A glutamate on one helix of the target, a muconolactone isomerase domain-containing protein from Dictyobacter, stood out in a site rich in glutamines: a lysine, a tyrosine and an aspartate of the starting minibinder all gathered around its negative charge.

Target sequence: MKWMIDITFKEGSQAELGQLVQQERQHVAEGKAQGLIDGLYISAPDVARPQVWIIVNGDTEEQVRQYLSTFPMFPYMTPTIIKLV

Starting binder, 93 residues: MIIDELNRLFDELAALVADPDATDEEKRAVMEKFRRAFRAAGFPAELRGSRLTINIGGASYILDYKYIVNPENLKANRDFIIRAVRKALRAAQ

Predicted complex (target, then binder):
């Protein structure tokens, strides 16, 4: 089962996010290699509000939220999860 | 009870993650305790490197100390896993 996760980031978190970028990239790369992440898309750098979209494979919304909680940037995320068919 | 043991192990892991001198071997040893605790309670669990994968209620959950970078991150992981275990135990009653 596939899920779309629409992520925005909390205001004022830029410095914290900057410190986590490399760990986040590594976590995403591992998730793709393991088939947990189908795709990840990021807003262009010149848009007013940074946003990320992730497509993940999971069994339930609860399990998908738990997987998202394993991401280094999770404390600064505001996620919306949408089940896909 | 498995919930009490999991809470003790999460406390132990939190202390190691917060300790800049903690070794990978020390963190992995706690992860092995998690694996044994889950298996003893009937939850399939496998440890590969830093990543523990646990089957709870037919869904796969992940605990990976490599990506626990602050207390809020760990708390969220802990809360989701404990809730899943409590739900699974209630369903077995």
């Amino acid at each position: 089962m596939k899920w779309m996760i629409d992520i925005t980031f909390k205001e004022g978190s830029q410095a914290e996010l900057g410190q986590l970028v490399q760990q986040e990239r590594q976590h995403v790369a591992e998730g793709k290699a393991q088939g947990l992440i189908d795709g990840l898309y990021i807003s262009a750098p010149d848009v007013a509000r940074p946003q990320v979209w992730i497509i993940v494979n999971g069994d339930t919304e609860e399990q998908v939220r738990q997987y998202l909680s394993t991401f280094p940037m999770f404390p600064y995320m505001t996620p919306t999860i949408i089940k896909l068919v | 009870m498995i919930i009490d043991e999991l809470n003790r192990l999460f406390d132990e892991l939190a202390a190691l993650v917060a300790d800049p001198d903690a070794t990978d071997e020390e963190k992995r040893a706690v992860m092995e305790k998690f694996r044994r605790a889950f298996r003893a309670a009937g939850f399939p669990a496998e440890l590969r490197g830093s990543r523990l994968t646990i089957n709870i209620g037919g869904a796969s959950y992940i605990l990976d100390y490599k990506y626990i970078v602050n207390p809020e991150n760990l708390k969220a992981n802990r809360d989701f896993i404990i809730r899943a275990v409590r739900k699974a135990l209630r369903a077995a009653q």

None of these binders was made or tested, so all structures and binding effects are predictions.

That glutamate, target Glu30, faced the loop following the binder's third strand. The strand made backbone hydrogen bonds to target Gln63 and Gln66, while the binder's third helix lay along target residues from Glu62 to Pro75. Each variant was built on and compared with the best design so far, called the template.

## Variant 1

For Val69→Met + Asn70→Phe + Asn77→Thr + Phe80→Pro, the predicted verdict was a greatly impaired binder. Binder Val69 had rested on target Leu20 and Pro72, and binder Phe80 on target Arg65, Gln66 and Ser69. No reliable complex emerged. Proline lacks a backbone NH and may have disrupted the third helix, though its effect was not isolated.

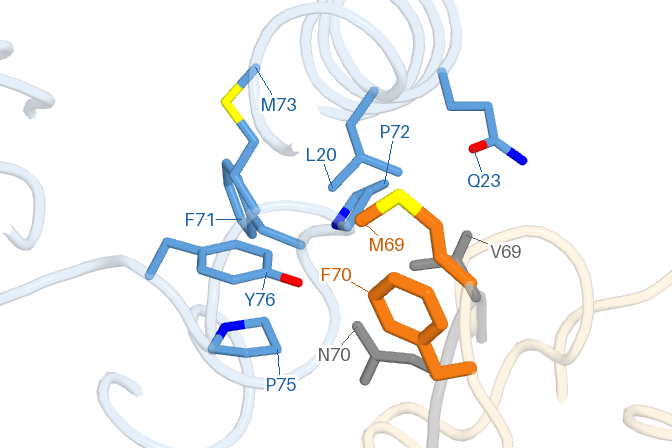
Val69→Met + Asn70→Phe overlaid on the template's pose near target Leu20, Pro72 and Pro75, with old side chains gray, new ones orange and target residues blue. Only one of the repeated predictions is pictured each time, with dashes for its possible hydrogen bonds; a bond that most other predictions lack is treated as absent in the text.

## Variant 2

Lys66→Glu + Tyr67→Leu + Val69→Ala left a far weaker predicted binder. In the binder's loop, Lys66 had formed a salt bridge, and Tyr67 a hydrogen bond, with target Glu30. The variant could not be placed with confidence, perhaps because it combined a reversed charge with the loss of the tyrosine's ring and hydroxyl.

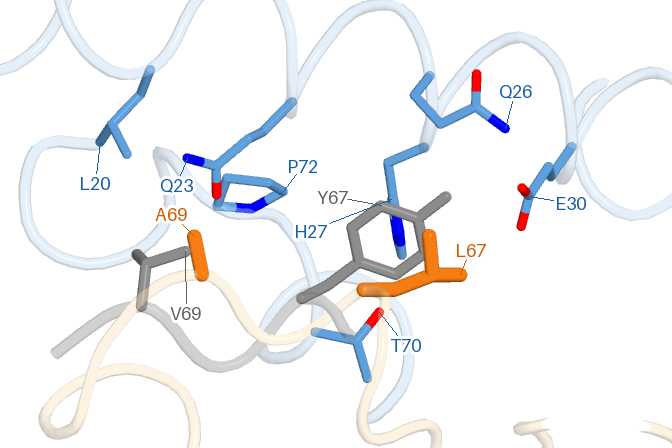
Tyr67→Leu + Val69→Ala beside target Leu20, His27, Glu30 and Pro72.

## Variant 3

The Lys66→Val + Asn77→Gln variant was predicted to bind less avidly than the template. Valine gave up the salt bridge to target Glu30. Glutamine lay against target Ser69 and Thr70 without asparagine's hydrogen bond to the Ser69 backbone, and binder Asn73 lost its bond there too. These polar losses plausibly explained the decline.

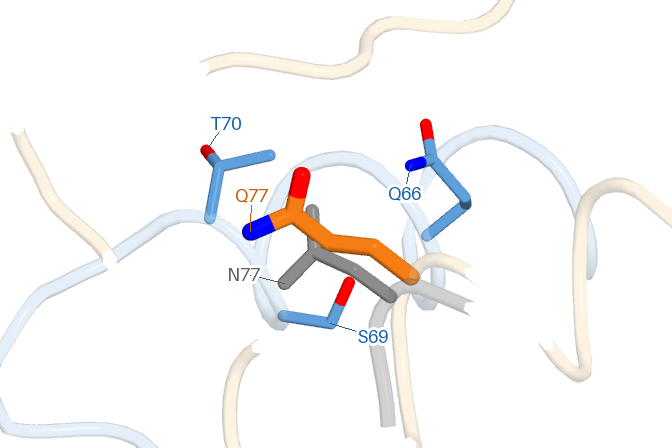
Asn77→Gln with target Gln66, Ser69 and Thr70.

## Variant 4

For Tyr61→His + Asn73→Tyr + Arg83→Glu + Ala84→Asn, the computed binding outlook was strongly negative. Binder Asn73 had bonded to the target backbone at Ser69 and Phe71, and binder Arg83 had paired with target Glu62. With no dependable structure, crowding by the new tyrosine and repulsion between glutamates remained conjectures.

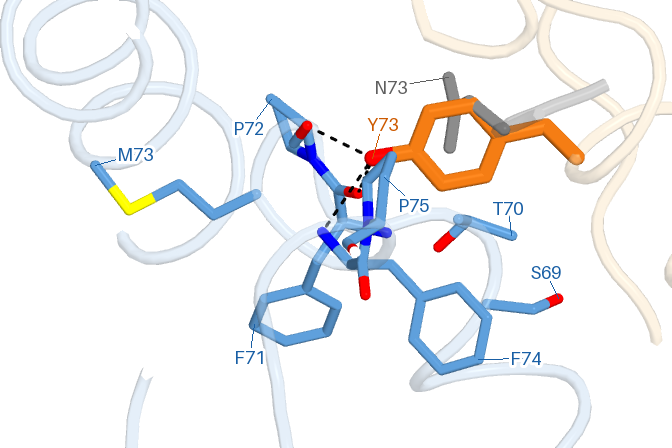
Asn73→Tyr along target Ser69 to Pro75.

## Variant 5

Ile62→Met + Lys66→Leu + Tyr67→His + Asn73→Lys left the modelled hold on the target much looser. Binder Ile62 had nestled against the target's own Tyr67 and Thr70. Strand, loop and helix contacts were all edited together, and the binder's placement became too uncertain to apportion blame.

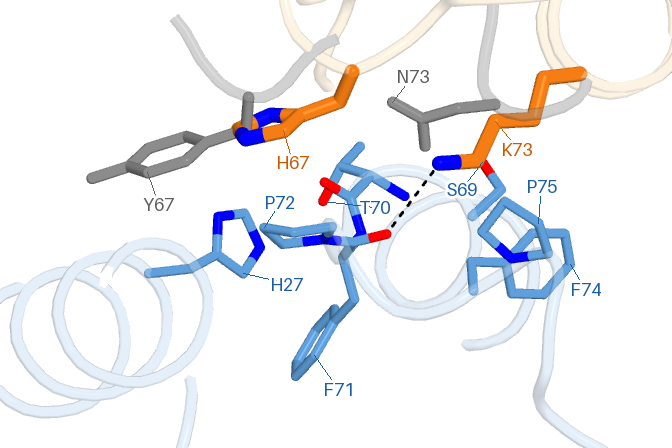
Tyr67→His + Asn73→Lys near target His27, Phe71 and Pro72.

## Variant 6

Tyr61→Lys + Lys66→Asn + Asn77→Lys + Ile81→Val drew a predicted verdict of severely impaired binding. Binder Tyr61 and Ile81 had both leaned on target Gln66. Removing a ring and shortening the isoleucine may have uncovered that glutamine, but there was no trustworthy arrangement to inspect.

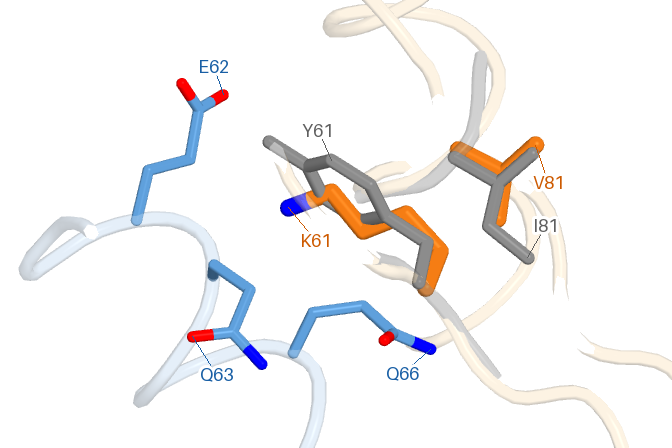
Tyr61→Lys + Ile81→Val laid onto the template's pose beside target Glu62, Gln63 and Gln66.

## Variant 7

Lys66→Phe + Phe80→Tyr produced a stronger predicted binder. Binder Phe66 traded the salt bridge for packing on target Gln26 and a backbone hydrogen bond to target Gln23. Binder Tyr80, still aromatic, stayed against target Arg65, Gln66 and Ser69, while binder Asn77 gained a hydrogen bond to that serine. The gains apparently outweighed the lost charge pair, and both edits entered the template.

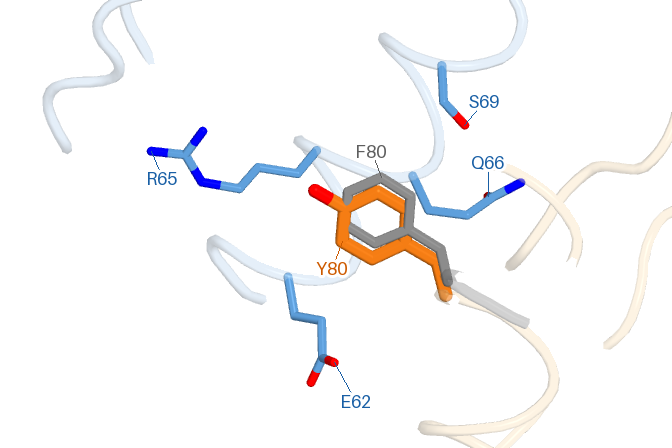
Phe80→Tyr with target Glu62, Arg65, Gln66 and Ser69.

## Variant 8

The Phe66→Lys + Asn73→Gln + Asn77→Gln + Asp79→Glu variant was expected to bind more avidly than the template. Binder Lys66 regained its salt bridge with target Glu30 as binder Arg51 lost its own. Binder Gln73, a methylene longer than asparagine, bonded to the target backbone at Thr70 and Phe71 and added packing on Pro72. Binder Gln77 held the backbone of target Ser69, while binder Glu79 made no lasting contact. Extra reach may have helped, though no edit was tried alone. This became the template.

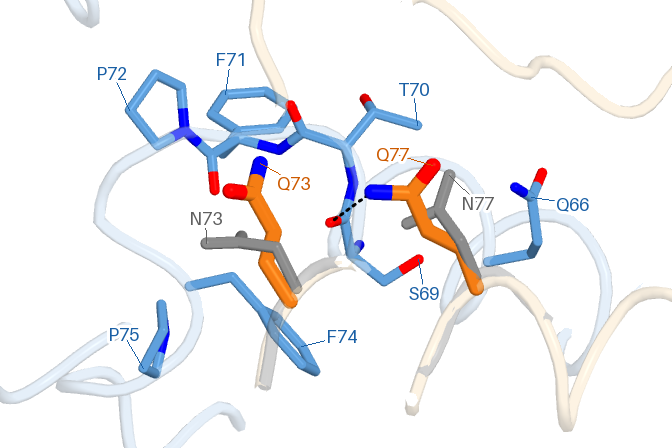
Asn73→Gln + Asn77→Gln against target Ser69, Thr70, Phe71 and Pro72.

## Variant 9

With Arg51→Gln + Asp64→Asn + Gln73→Arg, the predicted outlook was sharply negative. Binder Arg51, on the second strand, had hydrogen-bonded to target Gln34, and binder Gln73 to the target backbone. No convincing complex formed; a long, charged arginine may have fitted poorly where an amide had sat.

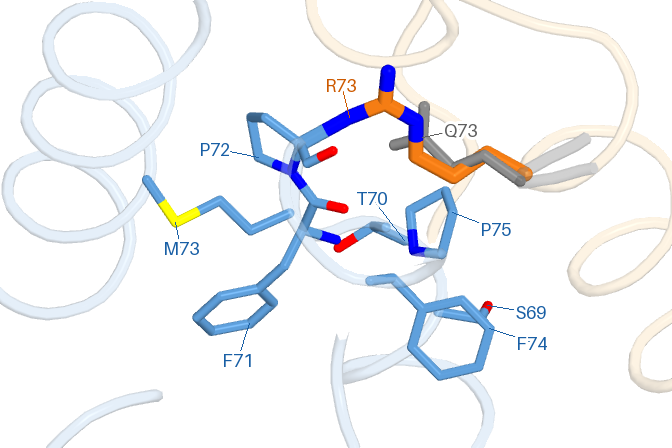
Gln73→Arg facing target Ser69 to Pro75.

## Variant 10

Tyr61→Phe + Ile62→Val + Glu72→Leu + Gln77→Glu greatly loosened the computed hold, leaving the new contacts unresolved. Binder Gln77 had hydrogen-bonded to the backbone of target Ser69. Charged glutamate has nearly the same shape but cannot donate a hydrogen bond, one possible cause among these edits.

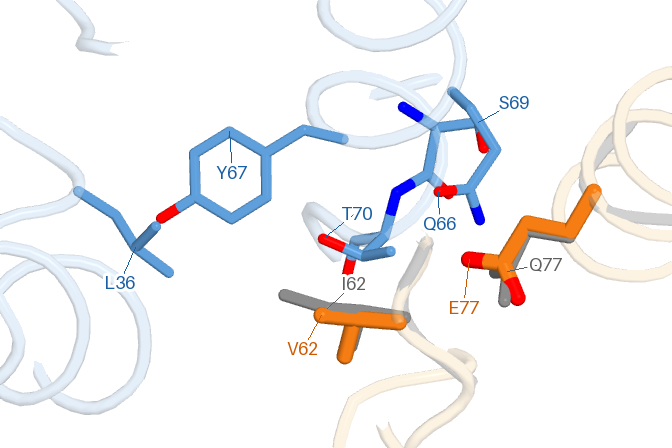
Gln77→Glu + Ile62→Val superimposed on the template's pose near target Tyr67, Ser69 and Thr70.

## Variant 11

For Arg51→Thr + Ile62→Leu + Gln73→Arg, the modelled verdict was a badly impaired binder with no settled position. As in variant 9, the side chains bonding to target Gln34 and the Thr70 and Phe71 backbone were replaced together, so either loss could have mattered.

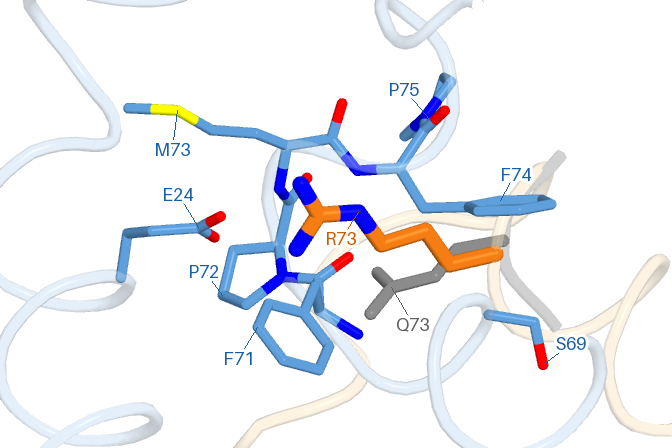
Gln73→Arg on the template's pose near target Glu24, Phe71 and Pro72.

## Variant 12

Ile62→Thr + Tyr67→Met + Gln77→Phe gave a much weaker predicted binder. Binder Tyr67 had fitted among target Gln26, His27, Glu30 and Pro72. Neither methionine nor phenylalanine could offer its predecessor's side-chain hydrogen bond, which may explain why no credible complex appeared.

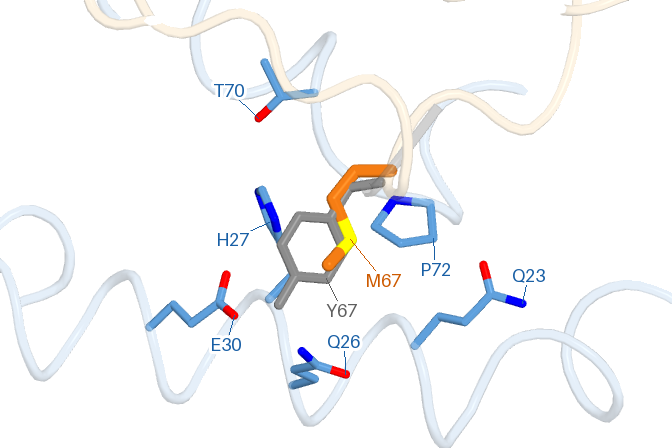
Tyr67→Met among target Gln26, His27, Glu30 and Pro72.

## Variant 13

The Ile62→Leu + Tyr67→His variant was predicted to bind far less avidly than the template, and its placement was unreliable. Histidine kept a ring in the binder's loop but was probably too short to reproduce tyrosine's hydrogen bond to target Glu30.

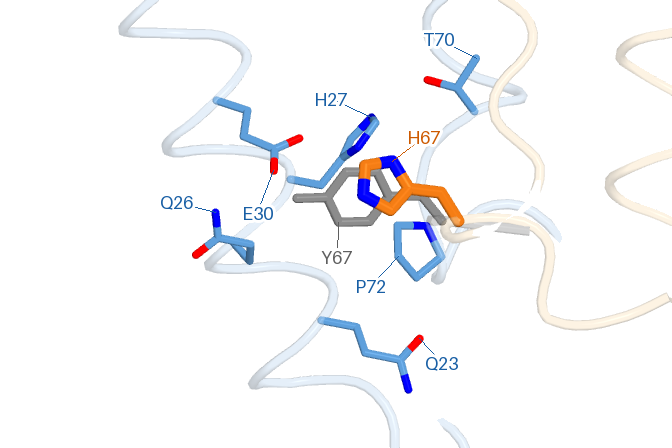
Tyr67→His beside target Gln26, His27 and Glu30.

## Variant 14

For Arg51→Leu + Tyr61→Gln + Ile62→Ser + Tyr67→Asn, the computed outlook was very poor, with no clear binding geometry. Smaller polar side chains replaced those covering target Gln63, Thr70 and His27, presumably sacrificing buried surface, and leucine could not hydrogen-bond to target Gln34.

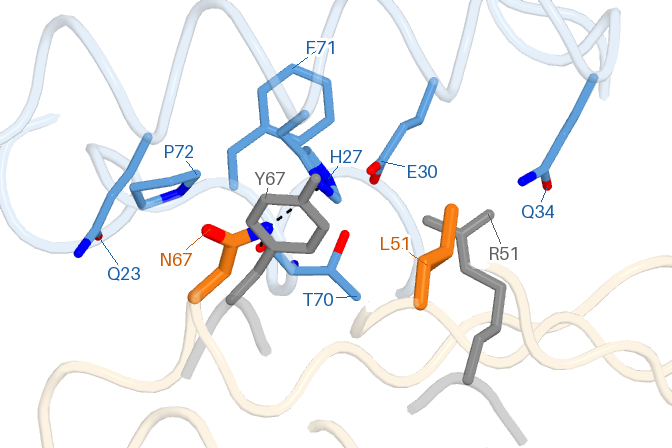
Tyr67→Asn + Arg51→Leu with target His27, Glu30 and Gln34.

## Variant 15

Ile62→Leu + Lys66→Glu + Ala76→Val + Arg83→Ser left the predicted hold looser. Binder Leu62 kept the backbone bond to target Gln66 but lost touch with target Tyr67. The salt bridges from binder positions 66 and 83 vanished, although binder Arg51 picked up target Glu30. Because the complex survived with this leucine, the histidine became the likelier culprit in variant 13.

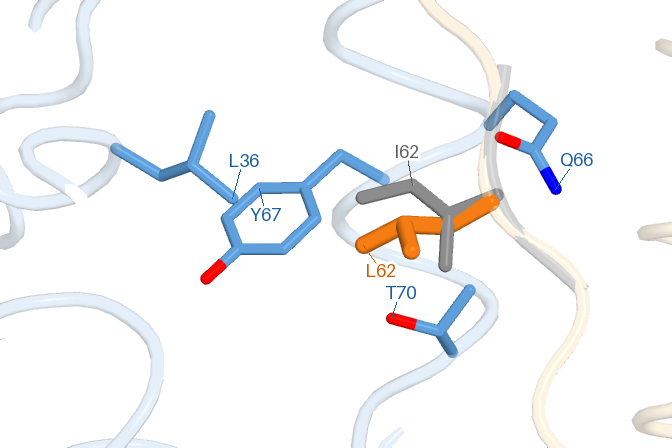
Ile62→Leu near target Leu36, Gln66, Tyr67 and Thr70.

## Variant 16

Arg51→Phe + Lys66→Phe + Tyr67→Asp + Gln73→Asn drew a predicted verdict of greatly impaired binding, without an interpretable interface. Binder Phe66 and Asn73 had coexisted in variant 7, so suspicion fell on the other edits, especially an aspartate replacing the tyrosine beside negatively charged target Glu30.

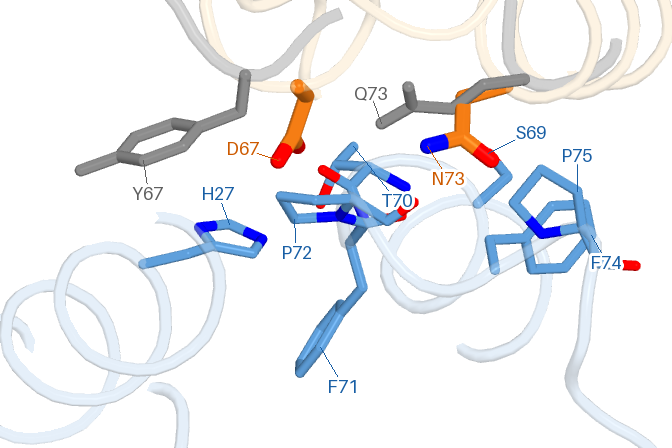
Tyr67→Asp + Gln73→Asn overlaid on the template's pose near target His27, Phe71 and Pro72.

## Variant 17

Ile62→Tyr + Asp64→Asn + Gln77→Asn yielded a stronger predicted binder. Binder Tyr62 reached target Leu36 while still packing on target Tyr67 and bonding through its backbone to target Gln66. Neutral binder Asn64 only grazed target Glu30, where aspartate had placed a like charge. Binder Asn77 kept its bond to the target backbone and added hydrogen bonds to target Gln66 and Ser69. Broader packing, reduced repulsion and new bonds could each have contributed, and all three edits entered the template.

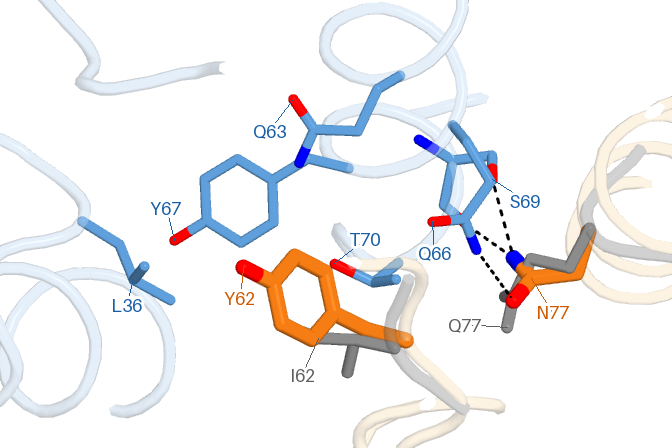
Ile62→Tyr + Gln77→Asn with target Leu36, Gln66, Tyr67 and Ser69.

## Variant 18

The Tyr67→Gln + Ile81→Arg variant was expected to bind far less avidly than the template. The edits removed the ring against target His27 and Pro72 and put a charge where isoleucine had touched target Gln66. Either might account for the lack of a well-defined complex.

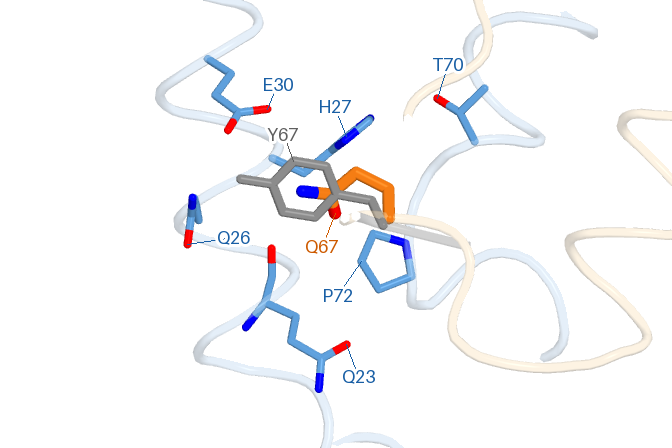
Tyr67→Gln facing target His27, Glu30 and Pro72.

## Variant 19

For Asn70→Asp + Asn77→Met, the modelled outlook was strongly negative, and the binder's position was uncertain. Binder Asn70 had merely brushed target Pro72 and Pro75, whereas binder Asn77 had bonded to target Gln66 and Ser69. Losing the latter amide seemed the likelier cause, though the added charge could not be excluded.

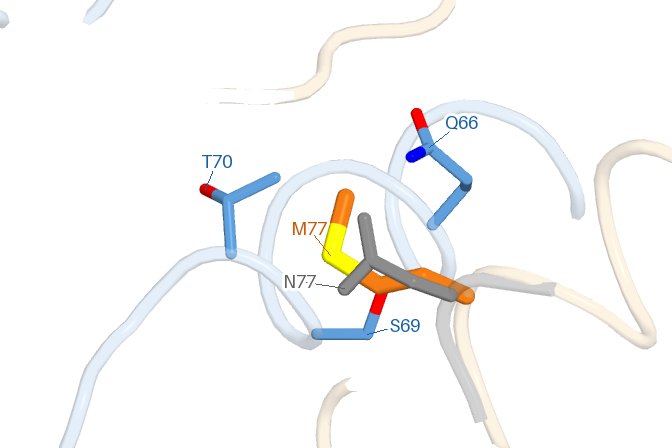
Asn77→Met on the template's pose beside target Gln66, Ser69 and Thr70.

## The resulting design

Variant 17 was the best overall, predicted to bind far better than the start. Its net edits were Ile62→Tyr + Asp64→Asn + Asn73→Gln + Asp79→Glu + Phe80→Tyr.

Final binder: MIIDELNRLFDELAALVADPDATDEEKRAVMEKFRRAFRAAGFPAELRGSRLTINIGGASYYLNYKYIVNPEQLKANREYIIRAVRKALRAAQ

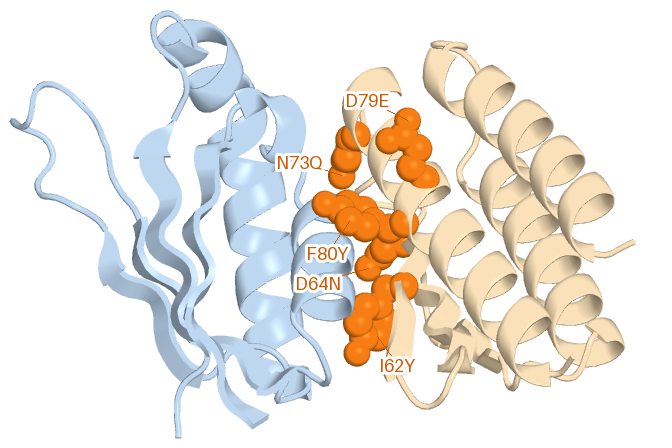
The whole final complex, with the target pale blue, the binder pale orange and side chains that differ from the start as orange spheres.

The predictions favored tyrosine at binder position 67, with its ring among target Gln26, His27 and Pro72 and a hydrogen bond to target Glu30. Every variant replacing it fared far worse, though always alongside other edits. They also favored neutral amides at binder positions 73 and 77, glutamine and asparagine in the best design, bonding to the target backbone from Ser69 to Phe71.

Around these anchors, the favored binder strand made backbone bonds to target Gln63 and Gln66, with binder Tyr61 covering those glutamines and binder Tyr62 reaching target Leu36. The binder's supporting residues were an aromatic at 80, isoleucine at 81, a neutral residue at 64, and arginines at 51 and 83 facing target Gln34 and Glu62. The salt bridge from binder Lys66 appeared dispensable. The predictions argued against adding acidic side chains near target Glu30 or Glu62, placing proline within the binder's third helix, and putting charged or bulky hydrophobic residues at binder positions 73 and 77.